User: The target is large ribosomal subunit protein bL21 from the Terrabacteria group.

Target sequence: MYAIIATGGKQYKVSEGDVLDVEKLNAAVGDKVTFDQVLAISGDSLKVAGDVAGAKVEATVMDQGRGKKVVVYHFKPKTGYHKKNGHRQAYTRVKIDSIVG

Starting minibinder: GNVAEVRALMRLFRRKYREAKDRQEVQPSAINILVAAVRKAEEEGNEILKNVLKKELEVFFDNMPEAKSARAMFRLMMRVLRQAAVNVVIAEHQ

Folding the sequences together gives this model.
Amino acid sequence: MYAIIATGGKQYKVSEGDVLDVEKLNAAVGDKVTFDQVLAISGDSLKVAGDVAGAKVEATVMDQGRGKKVVVYHFKPKTGYHKKNGHRQAYTRVKIDSIVG
Amino acid sequence: GNVAEVRALMRLFRRKYREAKDRQEVQPSAINILVAAVRKAEEEGNEILKNVLKKELEVFFDNMPEAKSARAMFRLMMRVLRQAAVNVVIAEHQ
């Protein structure tokens, strides 16, 4: 059984017990969070649209972190041009506690 | 008919794919298009189209983690919709 959730402008396939990194949430480590944008739940059959109205996915925040920065580094040795522009993507690590719906 | 509806979904997704910049935009478009199509078929009482689209949406979800680029996601969605068109024809002629 899995659910498709939407949070932070991204979509994730999750099952109970999964640990995954999602777009940063404003929550502390140990907090309970609820994902109320459930697009689908697949069990014995696929539920979508009206069938998942009111469905929720409950999770616990495991970590708040930043990924390694990905830098496109353009260096032209003969001219000395270089530009470094780094921005680490913040994420929230969650454990999926239950899929309700 | 139901084949025309699936072909319209294919045209819609091709347009969304042309407008997309990366996988992060293509995947939400694919999911939104299929989910909305199931919702519409459900609201219209169109059981054949609803059931076919739900089965193919499940195939999409099963395979989407392995589609790691915009192009791979586009190919997956087109494969799913082509199979949906075939399956609608089969279901209508049982």

Reply: All structures and outcomes here are computed rather than measured, with each effect judged by comparing predicted interfaces.

User: Consider changing the binder's Val35 to Asp and Asp62 to Trp. Does that raise, lower or preserve binding?

Reply: It lowers predicted binding, so the start remains the reference. Val35 originally grazes target Ala49, and Asp62 grazes target Tyr2 and Lys13. The variant cannot be placed reliably, so its contacts offer no explanation.

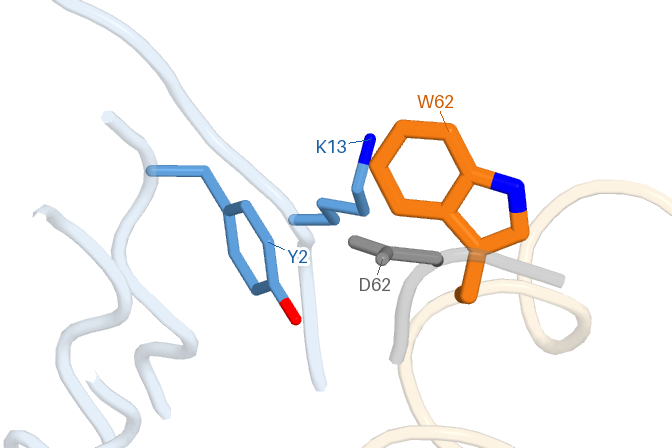
Asp62 to Trp near target Tyr2 and Lys13, with the old side chain gray, the new one orange and target residues blue. Here and below, any dashes link polar atoms that lie close in one sampled model; the description keeps to bonds found in a majority of the models.

User: Does Glu58 to Lys with Pro65 to Asp sacrifice binding strength?

Reply: No, predicted strength improves greatly, and this becomes the reference. Lys58 keeps the contacts with target Ser42 and Leu46, adding a hydrogen bond to the Gly43 backbone and packing against Ser45. Asp65 forms a salt bridge with target Lys13, which proline only brushes. Both changes plausibly improve the charge match, since the target loop beside Lys58 carries Asp44.

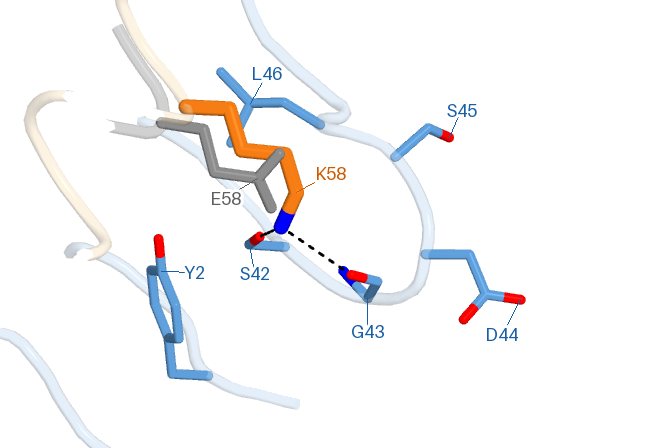
Glu58 to Lys beside target Ser42 through Leu46.

User: Does the variant with Phe61 to Met and Glu66 to Gly bind less or more avidly than the reference?

Reply: Far less avidly, by prediction. Met61 keeps phenylalanine's contacts with target Tyr2, Ile4, Ala40 and Leu46, and position 66 has no lasting contact either way. Lys58 loses target Gly43 and Ser45. Glycine may weaken the helix, but the contacts explain little of so large a drop.

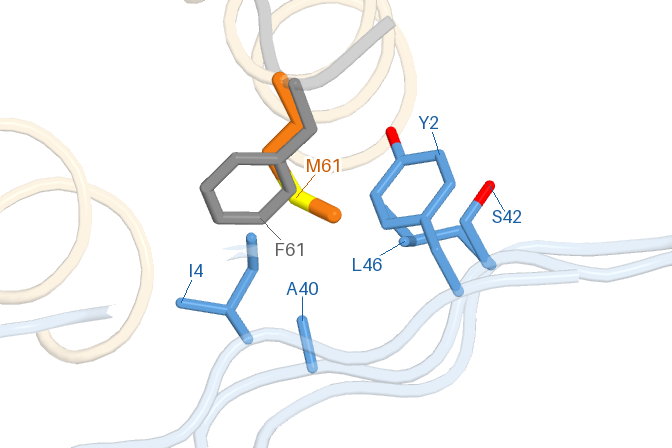
Phe61 to Met among target Tyr2, Ile4, Ala40 and Leu46.

User: Does Leu57 to Tyr with Lys58 to Trp favour binding or disfavour it?

Reply: It strongly disfavours it in the model. Tyr57 only skims target Leu46, which leucine rests against. Trp58 lies along the target loop and still bonds to Ser42, but gives up the Gly43 hydrogen bond and the positive charge.

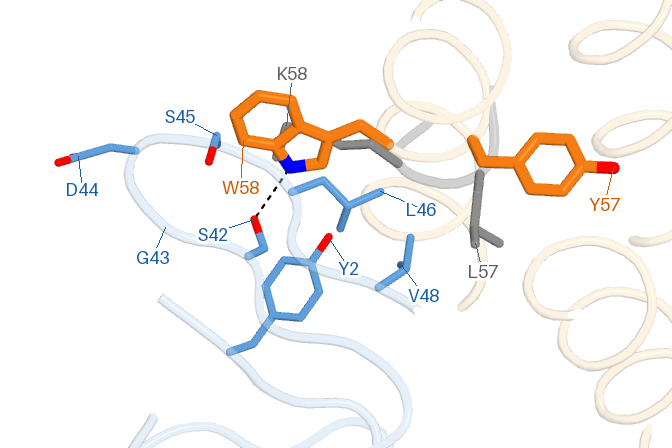
Leu57 to Tyr and Lys58 to Trp by target Ser42 through Leu46.

User: How does Pro28 to Ile with Leu57 to Met compare with the reference in affinity?

Reply: It is predicted to outperform the reference, and both changes carry forward. Ile28 packs against target Lys10 and Gln11, where proline hardly reaches Gln11. Met57 keeps target Leu46 and extends to Val48. Binder Gln24, Val35 and Val38 also gain contacts, so broader packing may explain the improvement.

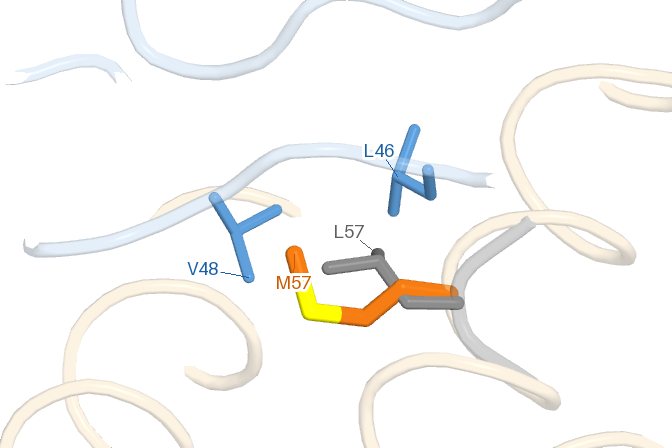
Leu57 to Met beside target Leu46 and Val48.

User: I'm tempted to drop Ile28 to Tyr with Met64 to Asp. Would I miss a better binder?

Reply: No, predicted binding declines sharply. Tyr28 keeps target Gln11 but loses Lys10. Asp64 replaces packing against target Lys13 with a salt bridge, which apparently cannot offset the losses, including those at target Leu39 and Ala40.

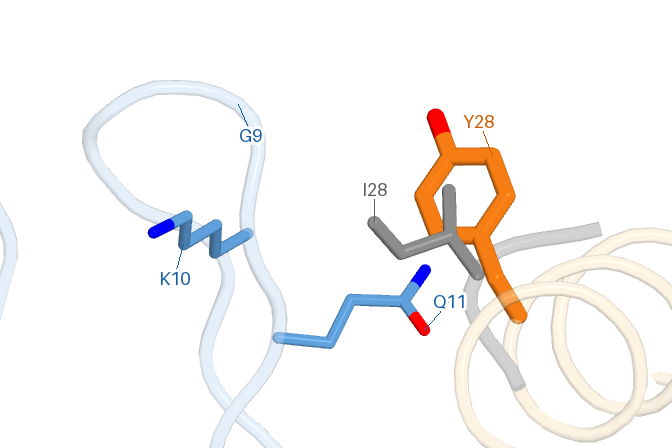
Ile28 to Tyr near target Gly9, Lys10 and Gln11.

User: Consider Lys58 to His with Phe61 to Trp. Is binding raised, lowered or preserved?

Reply: Greatly lowered, in the prediction. In the reference, Lys58 bonds to target Ser42 and Gly43, while Phe61 covers the hydrophobic patch around target Ile4. The variant has no dependable pose, so its new contacts are unknown.

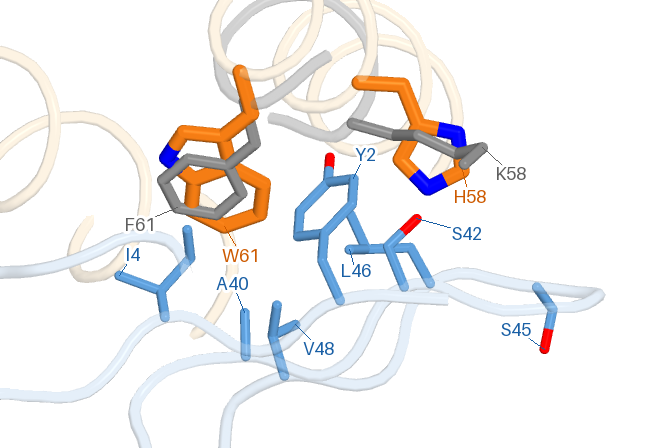
Lys58 to His and Phe61 to Trp near target Tyr2, Ile4, Ser42 and Leu46.

User: Does Phe61 to Ile with Asp62 to Glu sacrifice strength?

Reply: No, computed strength is roughly preserved, and the reference stays. Ile61 holds target Tyr2 and Ile4 but not Ala40, Leu46 or Lys13, and Glu62 loses aspartate's hydrogen bonds to target Tyr2. An aromatic ring at 61 therefore seems dispensable.

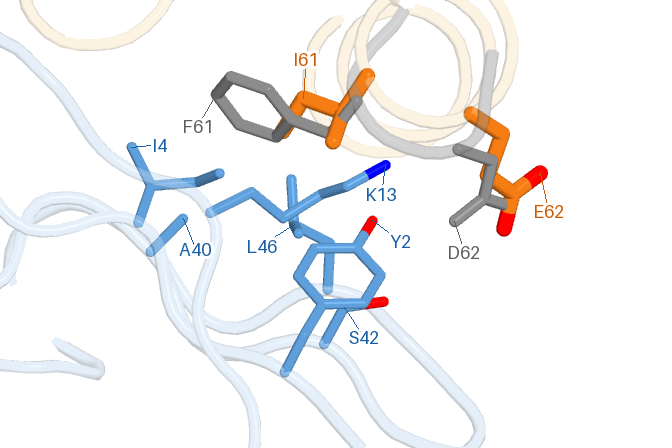
Phe61 to Ile and Asp62 to Glu near target Tyr2, Ile4 and Lys13.

User: With Gln27 to Ser and Asn32 to Tyr, is binding less or more avid?

Reply: Less avid, as modelled. Position 27 only grazes target Gln11 in either form. Tyr32 leans on that glutamine where Asn32 hydrogen-bonds to it, suggesting that packing is a poor substitute for this polar contact.

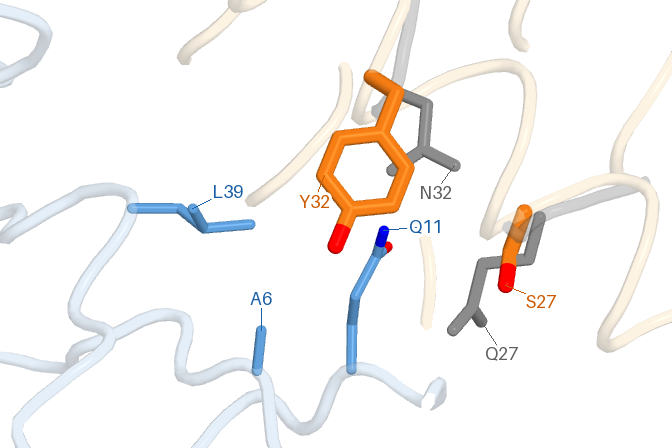
Gln27 to Ser and Asn32 to Tyr near target Ala6, Gln11 and Leu39.

User: Does Val35 to Met with Asp65 to Leu favour or disfavour binding?

Reply: Neither, the prediction suggests, so neither change is kept. Met35 meets target Leu39 as valine does. Leu65 trades the salt bridge for packing against target Lys13. New hydrogen bonds from binder Gln27 and Asp62 may balance this and some packing lost elsewhere.

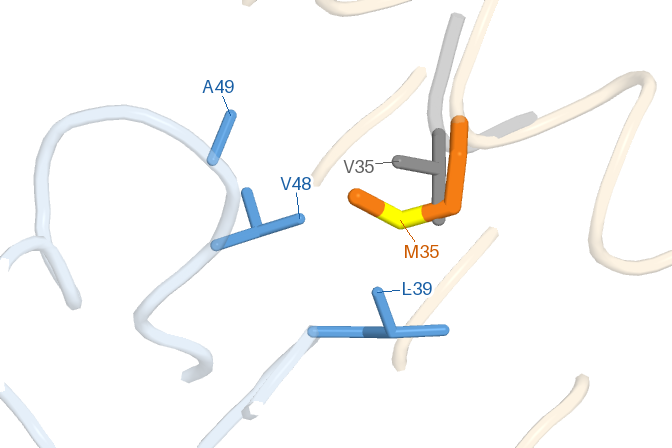
Val35 to Met by target Leu39, Val48 and Ala49.

User: How does the affinity of Phe61 to Glu with Asp62 to Trp compare?

Reply: It is expected to fall far short of the reference, and no reliable pose emerges. Phe61 sits on a hydrophobic patch where burying a charge would probably be costly. Tryptophan also removes the Asp62 side chain that bonds to target Tyr2.

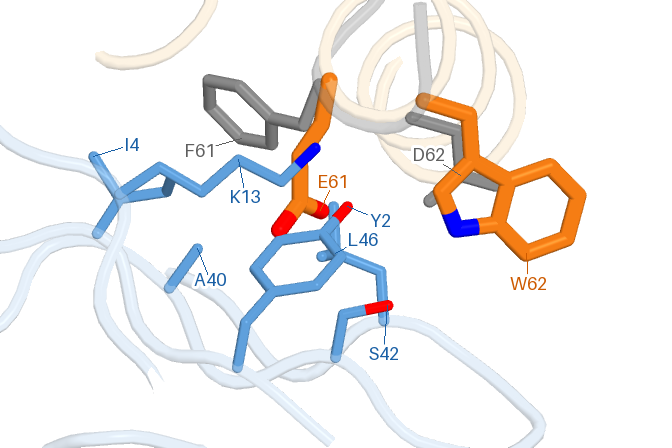
Phe61 to Glu and Asp62 to Trp, overlaid on the reference pose, near target Tyr2, Ile4 and Lys13.

User: Would dropping Phe61 to Trp with Met64 to Trp mean missing a better binder?

Reply: No, modelled binding declines steeply. Trp61 retains phenylalanine's partners, while position 64 moves from target Lys13 to Gln11. Met57 loses target Leu46 and Val48, and Lys58 loses target Gly43, so the bulky rings may prop the helix away from that loop.

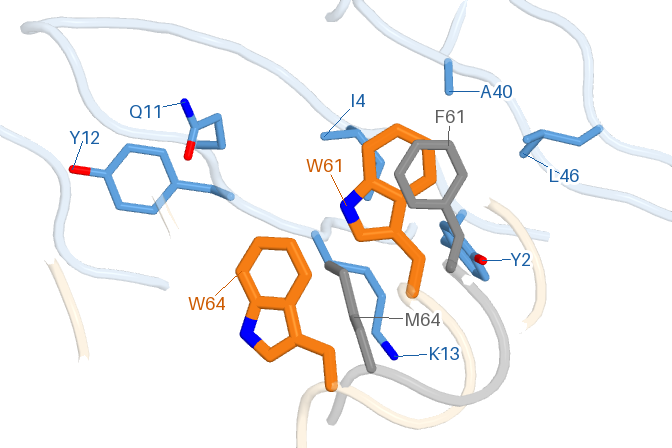
Phe61 to Trp and Met64 to Trp near target Tyr2, Ile4, Gln11 and Lys13.

User: Consider Ile31 to Thr with Lys58 to Arg. Does it raise, lower or preserve binding?

Reply: It roughly preserves predicted binding, leaving the reference unchanged. Thr31 keeps the packing against target Gln11 and adds a hydrogen bond. Arg58 bonds to the backbone of target Gly43 and Asp44, instead of to Ser42 and Gly43, apparently serving much as lysine does.

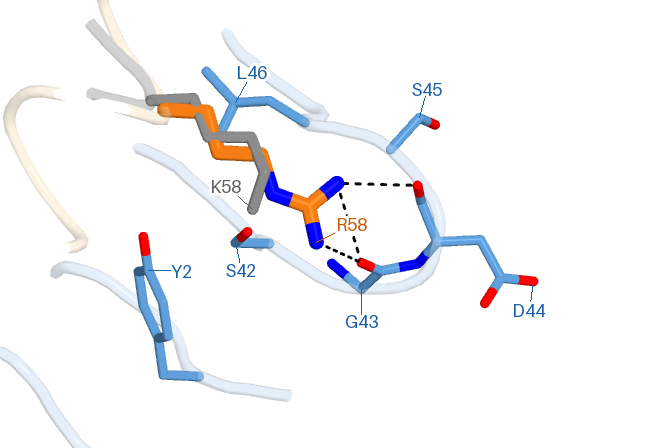
Lys58 to Arg beside target Ser42, Gly43, Asp44 and Leu46.

User: Does Ile28 to Gln with Ile31 to Tyr sacrifice strength?

Reply: Yes, a great deal of predicted strength. Gln28 only brushes target Gly9 and Gln11, losing isoleucine's packing. Tyr31 still meets target Gln11, but the binder shifts and loses contacts with target Leu39, Ala40 and Tyr2. The larger ring may not fit the original pose.

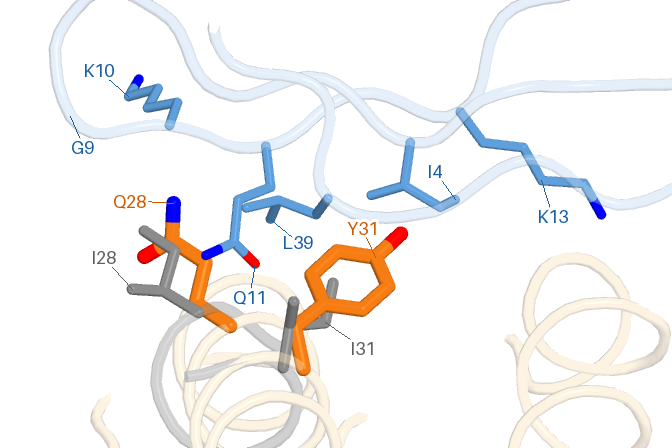
Ile28 to Gln and Ile31 to Tyr near target Ile4, Gly9, Lys10 and Gln11.

User: Does the variant with Asp62 to Thr and Asp65 to Ser bind less or more avidly?

Reply: Less avidly, the model indicates. Thr62 loses the hydrogen bonds to target Tyr2, and Ser65 loses the salt bridge to target Lys13. Unlike leucine at 65, serine offers no packing in exchange, though either change could be responsible.

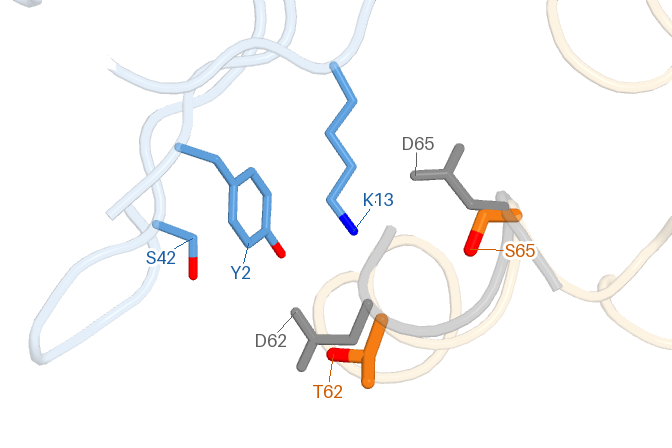
Asp62 to Thr and Asp65 to Ser near target Tyr2, Lys13 and Ser42.

User: Does Gln24 to Trp with Lys58 to Tyr favour binding or disfavour it?

Reply: It heavily disfavours predicted binding. Trp24 keeps target Lys10 and adds Tyr12, but Tyr58 retains only target Leu46. Losing lysine's charge and both its hydrogen bonds plausibly outweighs the added packing.

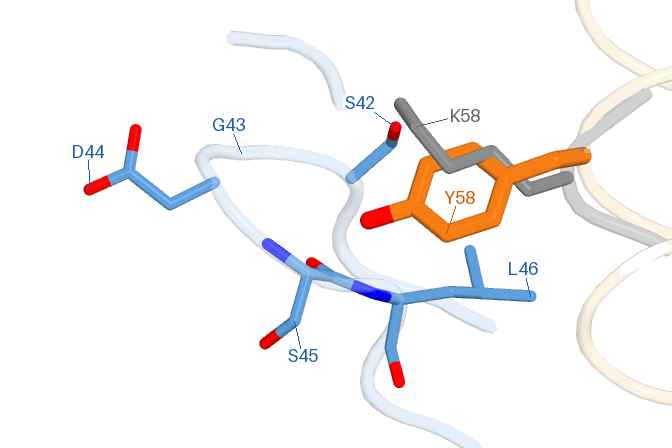
Lys58 to Tyr beside target Ser42 through Leu46.

User: How does Ile28 to Gln with Phe61 to Leu compare with the reference?

Reply: It outperforms the reference in computed affinity and takes its place. Gln28 gives up target Lys10 but hydrogen-bonds to the Gln11 backbone, a bond absent when it is paired with Tyr31. Leu61 keeps target Tyr2, Ile4 and the backbone bond to Lys13, while releasing Ala40 and Leu46. The new bond may help, but neither change can be credited alone.

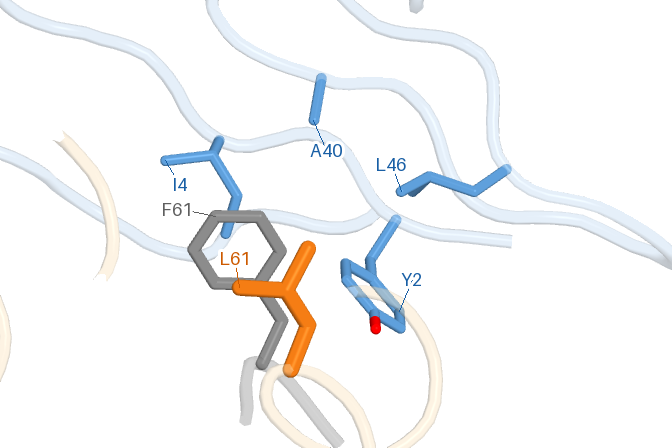
Phe61 to Leu among target Tyr2, Ile4, Ala40 and Leu46.

User: If I drop Ile31 to Tyr with Asp65 to His, do I miss a better binder?

Reply: No, expected binding falls sharply, with no trustworthy pose. In the reference, Ile31 nestles against target Ile4 and Gln11, and Asp65 pairs with target Lys13. Crowding by tyrosine is again possible, but cannot be separated from the loss of the acid.

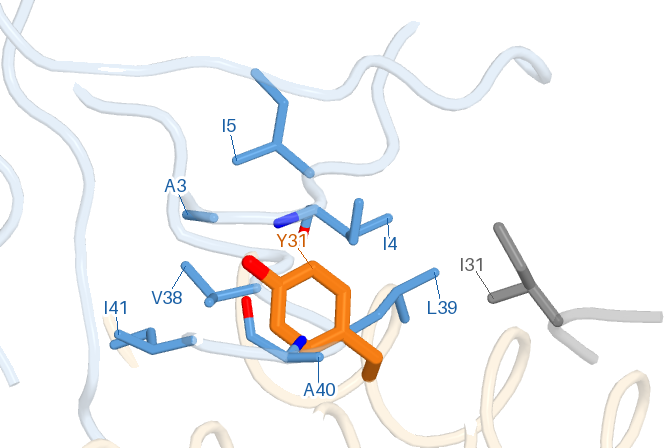
Ile31 to Tyr, overlaid on the reference pose, near target Ile4, Leu39 and Ala40.

User: Consider Arg39 to Lys with Lys58 to Arg. Is binding raised, lowered or preserved?

Reply: About preserved, by prediction, so the reference stands. Lys39 has only a glancing contact with target Ala49, where arginine packs. Arg58 keeps target Gly43 and exchanges Ser42 and Ser45 for Asp44 and Leu46, again suggesting that either long basic side chain suits this loop.

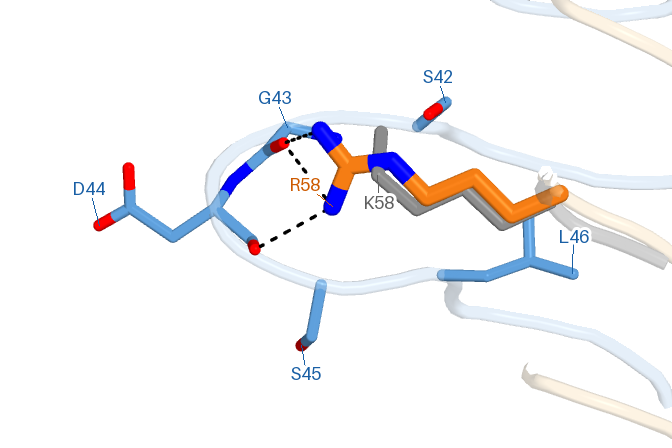
Lys58 to Arg along target Ser42 through Leu46.

User: Which design ranks best overall?

Reply: The one carrying Pro28 to Gln, Leu57 to Met, Glu58 to Lys, Phe61 to Leu and Pro65 to Asp. Its predicted binding is far better than the start's, and its interface is modelled with confidence.

Its sequence: GNVAEVRALMRLFRRKYREAKDRQEVQQSAINILVAAVRKAEEEGNEILKNVLKKEMKVFLDNMDEAKSARAMFRLMMRVLRQAAVNVVIAEHQ

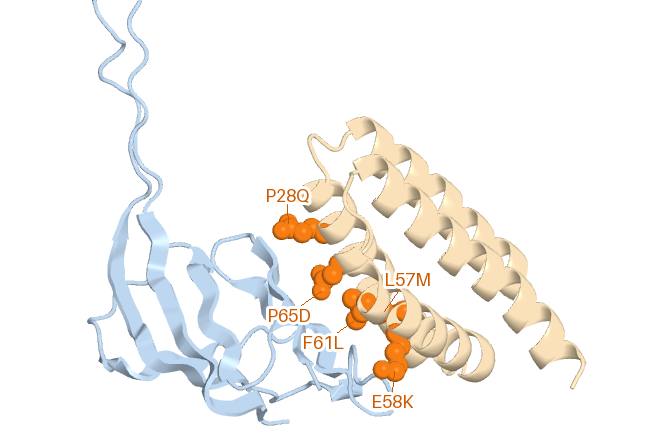
The final complex, with the target pale blue, the binder pale orange and side chains that differ from the start as orange spheres.

User: What does this target want from a binder?

Reply: The predictions favour an interface carried by the binder's second and third helices, though paired changes make each position's preference an inference.

On the third helix, they favour Met57 against target Leu46 and Val48, and Lys or Arg at 58 to hydrogen-bond to the target loop around Gly43. Position 61 suits Leu, Phe or Ile on target Tyr2 and Ile4. Asp62 bonds to target Tyr2, while Met64 and Asp65 hold target Lys13 through packing and charge, with Leu also tolerated at 65.

On the second helix, they favour surrounding target Gln11 with hydrogen-bonding Gln28 and Asn32 and a compact Ile or Thr at 31. Binder Val38, Arg39 and Glu42, joined by Lys54 from the third helix, line the target from Val48 to Asp51.

The variants predicted to bind worse suggest avoiding aromatic rings at 28, 31, 32, 57 and 58, tryptophan at 61, 62 or 64, and acids at the hydrophobic positions 35, 61 and 64. Met61 combined with Gly66 also fares poorly, as does replacing both Asp62 and Asp65 with small neutral side chains.